Target, protein NrdI from unclassified Caudoviricetes: MKLLYFSLTGNSKKFAEKLDSSIVGEPIELNRDNCDDIKMDEEYVLVCGSYNTPHAIYNHVEKFFNNGNNLELCKGIIGSGNRNLNYQFLTTPKRLCSDFNLELIAGVELFGIKNEHLEVNKKLEELSNSSIIN

Starting antibody Fv, with heavy (HC) and light (LC) chains each numbered sequentially: VH: EVQLVESGGGLVQPGGSLRLSCAASGFDIDDYWMHWVRQAPGKGLEWVASIKTYTRRTSYADSVKGRFTISADTSKNTAYLQMNSLRAEDTAVYYCARFGQPYDPSLKPIPESYWGQGTLVTVSS VL: DIQMTQSPSSLSASVGDRVTITCRASQSISKRLAWYQQKPGKAPKLLIYSASNLQSGVPSRFSGSRSGTDFTLTISSLQPEDFATYYCQQDYGRRFTFGQGTKVEIK

Co-folded model of the target and the binder:
Amino acid sequence: MKLLYFSLTGNSKKFAEKLDSSIVGEPIELNRDNCDDIKMDEEYVLVCGSYNTPHAIYNHVEKFFNNGNNLELCKGIIGSGNRNLNYQFLTTPKRLCSDFNLELIAGVELFGIKNEHLEVNKKLEELSNSSIIN
Amino acid sequence: EVQLVESGGGLVQPGGSLRLSCAASGFDIDDYWMHWVRQAPGKGLEWVASIKTYTRRTSYADSVKGRFTISADTSKNTAYLQMNSLRAEDTAVYYCARFGQPYDPSLKPIPESYWGQGTLVTVSS
Amino acid sequence: DIQMTQSPSSLSASVGDRVTITCRASQSISKRLAWYQQKPGKAPKLLIYSASNLQSGVPSRFSGSRSGTDFTLTISSLQPEDFATYYCQQDYGRRFTFGQGTKVEIK
């Protein structure tokens, strides 16, 4: 199982780099320059920020989902955001999950804290084992 | 306040066509997955088709793919099911529904399930 | 296609009985499973979402559980209003298939 990230502020990148690489391997960057070019051939999880201006994350992730089998291989989304946004916290990850019927696996503040990383690693291990079983 | 009203059912011969409508009120269909689910007399529920109008994504059950088309008109807040090449096994009550969204656009976490009253389609010679 | 194999197809039970209905997915669907109740002439009613979460207004005698691709709906003490047909429904991805249904009848 692979790990992709889309990061505007660097927080989603930092969070992705702190995850257990034995579960998901090295993080792969998704960005505005490569969203049309990446075709996944194995299951993956997407980490993306929720800094909601001006739809750049959503539109480029949508382009990526329309490429090849990328949407069908997505196991879910991990959102990173700033709690100071209140009701806008995780808006973009949640909107993507709603619009593409994907699971929001976790939400973390900025690049996360130790307990959030441990919890996310556990969820990723469960998802990876579920794929192996069937 | 959320309401779904199906219409357009009736009697049709095999090979014929019908278009079902689902008029929605109390919400914007552009924001939700909309579904058609059918139930043949005395039988179970069968998912038929789904649409997310905002992303223009559609999906179909294998039993109807190539014959049925789901669509929506957001200006009328109405979803449609165009049914072509109808067969006897398509005889059913057709429900319009809104379900399967754990997160809505307003970021409320609890999914809700709304169904219309159903409209009967009978395919008989 | 994700096939949902529901069992039993029917059962007879008495008021007060513990009832268990199972549903098996043909592949992993995570927790993306709902349970519906349908009474004759009525639209389906959502009971359980995400495998184990009780919908608002649903009695606590209903519960759902998951073990891998096996899902269970349990009614801890059957009531007269619970005689109905029950469906599992997966919402993993963008194909929203139902199980065949389980009719719960009075004994």

All structures and effects on binding are computed estimates, and none has been tested by experiment.

## Design 1: HC L107->V and LC D91->Q

The predicted call on HC L107->V with LC D91->Q is that binding is greatly reduced. In the parent sequence, HC L107 only grazes target K94, while LC D91 hydrogen-bonds through its backbone to target N101. The variant has no reliable modelled pose, and the loss cannot be assigned to either swap. Neither is kept.

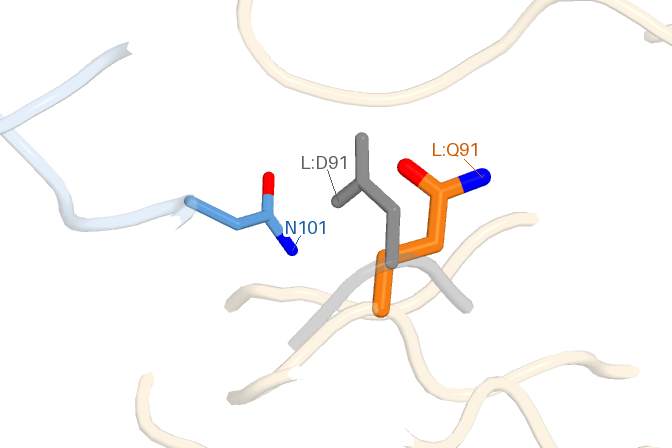
LC D91->Q beside target N101, with the old side chain in gray, the new one in orange and the target in blue. Each close-up shows one of several predicted models, with close polar atoms joined by dashes; the discussion ignores those that don't recur across predictions.

## Design 2: HC R57->Y

Where HC R57->Y is made, predicted affinity is roughly preserved. The CDR-H2 arginine hydrogen-bonds to target N66 and lies against target L71 and F100, whereas tyrosine keeps only the L71 contact. Other contacts also lapse, but HC W33 now meets target F100, and CDR-H3 gains hydrogen bonds to target K94 and L102. Gains and losses plausibly cancel, and the parent sequence stands.

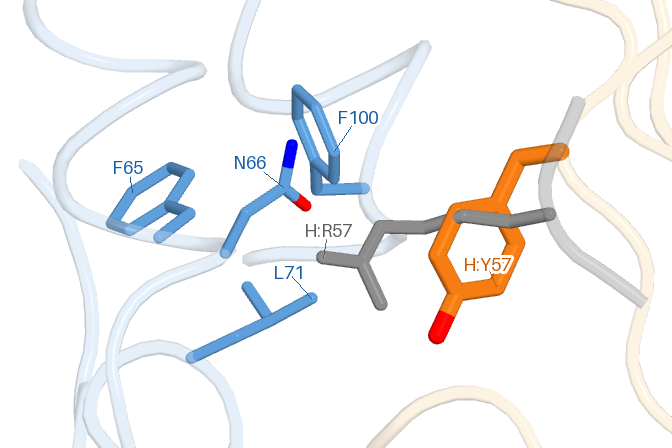
HC R57->Y with target F65, N66, L71 and F100.

## Design 3: LC R32->S and LC R94->Y

The modelled grip of the LC R32->S, LC R94->Y variant loosens sharply. LC R32 normally hydrogen-bonds to both the side chain and backbone of target N101. LC R94 rests on target L71, forms a salt bridge with target E72 and hydrogen-bonds to the target F100 backbone. Removing both long hydrogen-bond donors may undo this network, but there is no dependable pose to inspect. Both swaps are dropped.

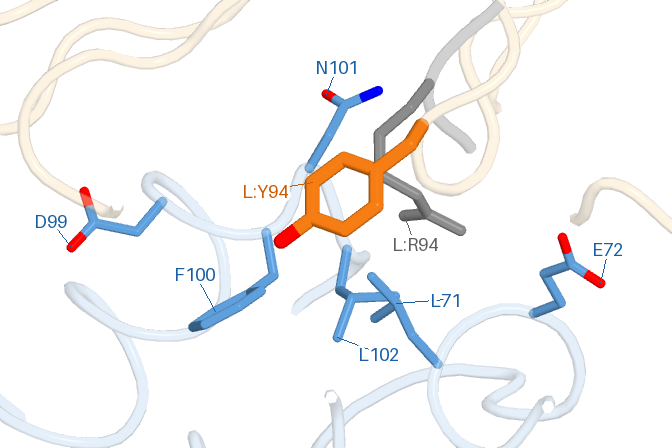
LC R94->Y with target L71, E72 and D99 through L102.

## Design 4: LC D91->W

For LC D91->W, the computed verdict is strongly detrimental, and the swap is discarded. The aspartate bonds to target N101 through its backbone, which tryptophan could also do in principle, yet no convincing pose emerges. The contact alone does not explain this. A small or acidic side chain may help shape CDR-L3, which would also fit design 1.

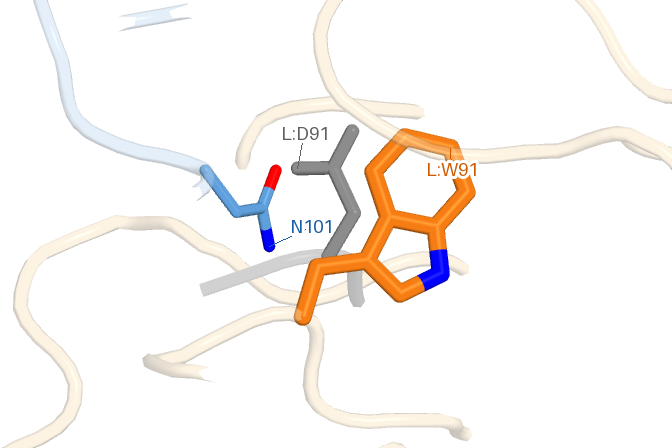
LC D91->W beside target N101.

## Design 5: HC Y54->T and LC Y92->K

With HC Y54->T and LC Y92->K in place, predicted binding falls. HC Y54 lies against target Y58 and R95 in the parent sequence, and LC Y92 just brushes target K75. Threonine may be too short to replace the ring, or the new lysine may repel target K75. The pose is uncertain and the effects are inseparable, and neither swap carries forward.

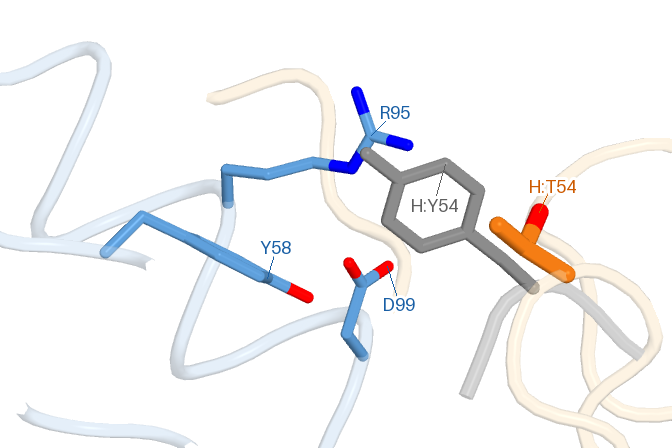
HC Y54->T, laid onto the parent sequence's pose, with target Y58, R95 and D99.

## Design 6: HC D104->E and LC F96->D

The prediction for HC D104->E with LC F96->D is much reduced binding. HC D104 has only marginal contact with target S98, while LC F96 sits against target N101. Trading that ring for a carboxylate could remove packing and bury a charge, though the variant cannot be placed reliably and the glutamate may also contribute. The parent sequence is unchanged.

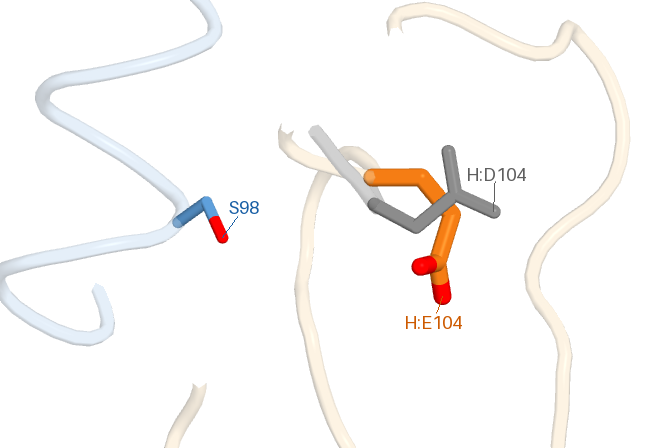
HC D104->E beside target S98.

## Design 7: HC G100->E

Where HC G100->E is made, expected affinity drops steeply, so glycine stays. This CDR-H3 residue scarcely reaches target N101, and the variant yields no trustworthy pose. Glycine fits tight spaces and allows unusual backbone angles, so the cost may come from crowding or a distorted loop.

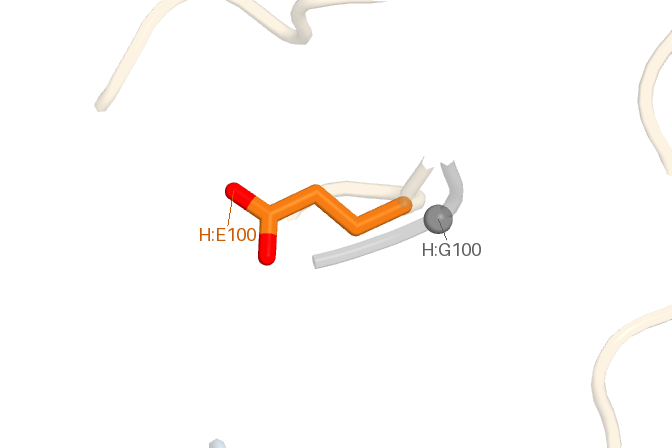
HC G100->E, with no target residue near enough to be drawn.

## Design 8: HC T55->I

The predicted grip of the HC T55->I variant tightens, and it becomes the parent sequence. Threonine and isoleucine both nestle against target D99 and F100. Isoleucine keeps the branched shape but is larger and nonpolar, which probably suits the phenylalanine ring. New hydrogen bonds elsewhere may also help, linking HC Q101 to the target L102 backbone and HC Y103 to target R95.

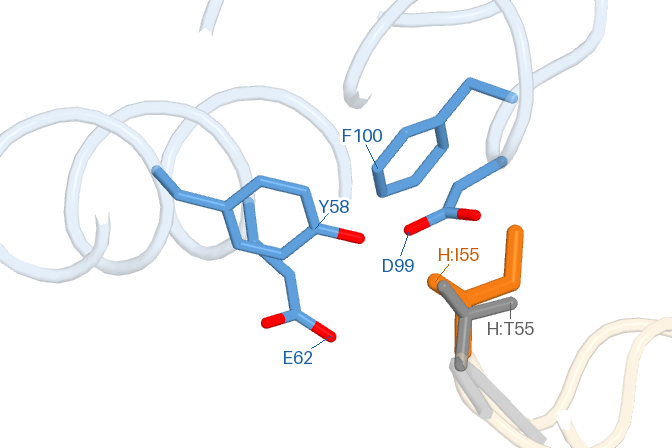
HC T55->I with target Y58, E62, D99 and F100.

## Design 9: HC P105->F and LC R94->F

For HC P105->F with LC R94->F, the modelled verdict is detrimental. HC P105 leans on target K94, but its replacement finds no lasting contact. LC F94 touches target L71, F100 and N101 without arginine's salt bridge or hydrogen bond. The binder shifts and loses the hydrogen bonds gained in design 8. Either a less rigid CDR-H3 or the missing polar contacts could be responsible, and neither swap is retained.

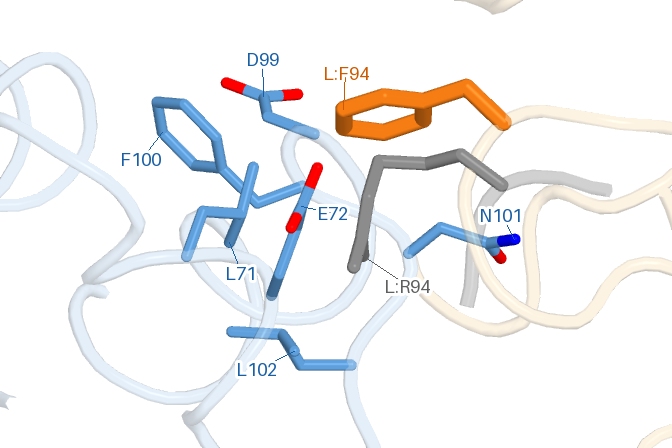
LC R94->F with target L71, E72 and D99 through L102.

## Design 10: HC Y54->K and HC R57->Y

With HC Y54->K and HC R57->Y in place, computed binding rises, and both join the parent sequence. HC position 54 exchanges packing against target Y58 for a salt bridge with target D99, despite the like charge of target R95 nearby. HC Y57 stays against target L71 and hydrogen-bonds to target E72, giving up arginine's contacts with target F65, N66 and F100. HC W33 also gains packing against target D99 and F100.

HC R57->Y alone is about neutral in design 2, but on a different parent sequence, so the gain belongs to the pair.

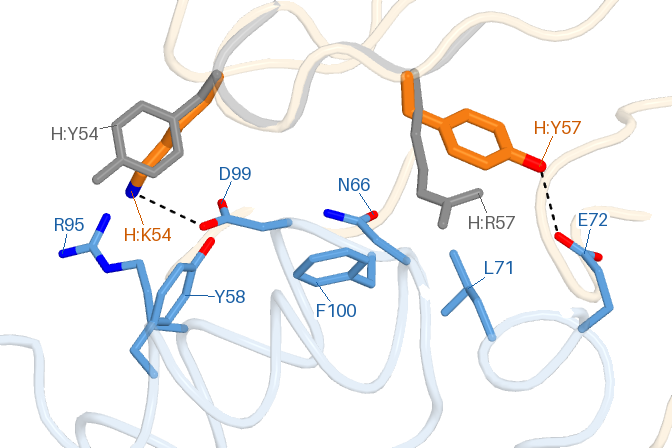
HC Y54->K and HC R57->Y with target Y58, N66, L71, E72, R95, D99 and F100.

## Design 11: HC W33->S and LC R94->F

The predicted call on HC W33->S with LC R94->F is reduced binding. HC W33, in CDR-H1, covers target D99, F100 and N101 and hydrogen-bonds to the target backbone at S98 and D99. Serine holds no stable contact. LC F94 makes only a backbone-to-backbone bond with target F100. The pose moves, and HC K52 loses its salt bridge to target D99. Both swaps plausibly contribute, and both are set aside.

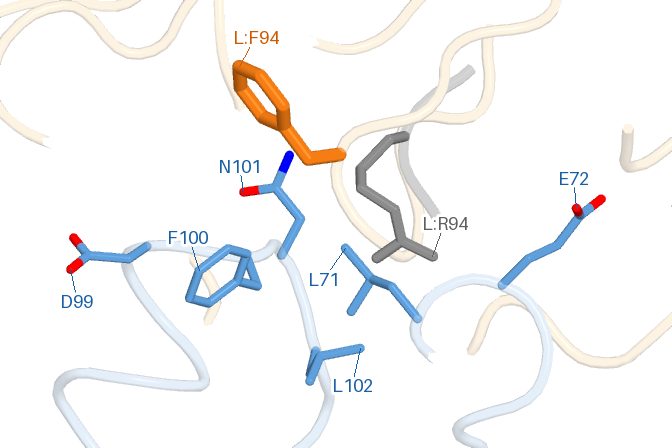
LC R94->F with target L71, E72, D99, F100, N101 and L102.

## Design 12: LC R94->L

Where LC R94->L is made, modelled affinity slips a long way. Leucine lies against target L71 and E72, but its side chain cannot replace arginine's salt bridge or its hydrogen bonds to the target backbone at L71 and F100. The binder repositions, and HC W33 loses its own bonds to the target backbone. Polar anchoring here may help hold the whole pose, and arginine remains.

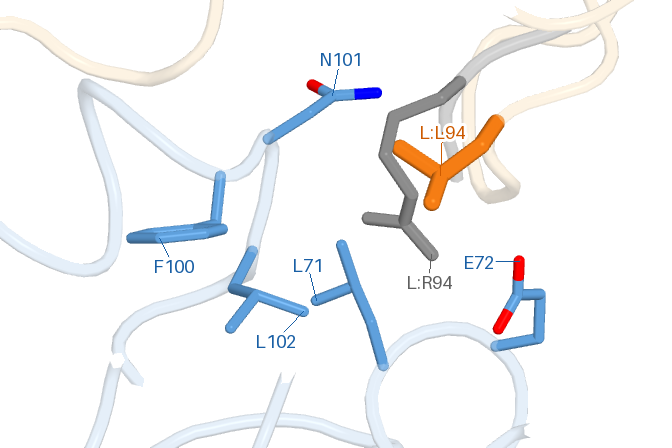
LC R94->L with target L71, E72 and F100 through L102.

## Design 13: LC R94->Q

The expected grip of the LC R94->Q variant neither tightens nor loosens appreciably. Glutamine gives up the salt bridge to target E72 but still rests on target L71 and hydrogen-bonds to the target F100 backbone. Compared with leucine, this suggests that a flexible hydrogen-bond donor matters more than positive charge. The parent sequence stands.

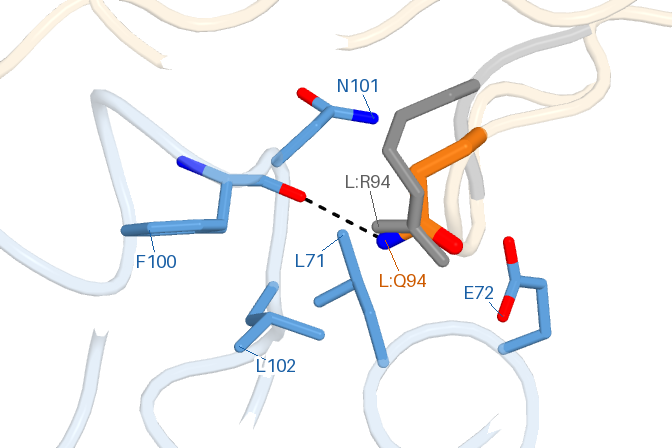
LC R94->Q with target L71, E72 and F100 through L102.

## Design 14: LC R94->W

For LC R94->W, the predicted verdict is heavily detrimental, and the swap is not kept. Tryptophan loses the salt bridge but touches target L71, E72 and L102 and retains the bond to the target F100 backbone, so that bond alone appears insufficient. HC W33 loses contacts, including its packing against target F100. The rigid, bulky ring may disturb the fit in a way that arginine and glutamine do not.

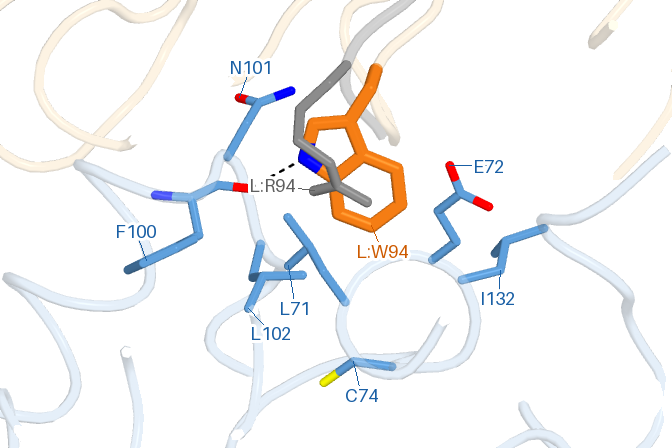
LC R94->W with target L71, E72, C74, F100 through L102, and I132.

## The resulting design

The best design carries HC Y54->K, HC T55->I and HC R57->Y. It is predicted to be far better than the start, with moderate confidence in its interface.

Its sequence: VH: EVQLVESGGGLVQPGGSLRLSCAASGFDIDDYWMHWVRQAPGKGLEWVASIKTKIRYTSYADSVKGRFTISADTSKNTAYLQMNSLRAEDTAVYYCARFGQPYDPSLKPIPESYWGQGTLVTVSS VL: DIQMTQSPSSLSASVGDRVTITCRASQSISKRLAWYQQKPGKAPKLLIYSASNLQSGVPSRFSGSRSGTDFTLTISSLQPEDFATYYCQQDYGRRFTFGQGTKVEIK

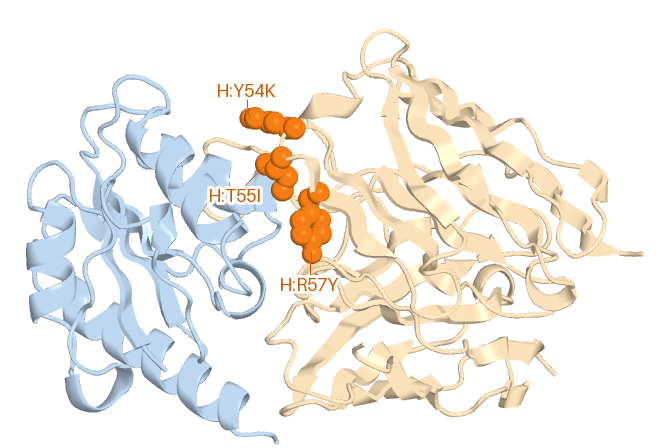
The whole complex, with the target in pale blue, the binder in pale orange and the swapped side chains as orange spheres.

## What the target wants

The predictions favor a binder built around target S98 through N101. The large aromatic HC W33 covers this stretch, HC Q101 and Y103 bond to target S98 through their backbones, and LC R32, D91, G93 and F96 surround target N101. The gains lie in CDR-H2: a branched hydrophobe at HC 55 against target F100, and lysine at HC 54 together with tyrosine at HC 57. That lysine joins HC K52 at target D99, while the tyrosine reaches target L71 and E72.

At LC 94, the predictions favor a slender polar donor, arginine or glutamine, and disfavor leucine and tryptophan. They also argue against tryptophan at LC 91 and glutamate in place of HC G100. Keeping HC W33, HC P105, LC R32 and LC F96 looks prudent, although the evidence for each comes only from paired swaps.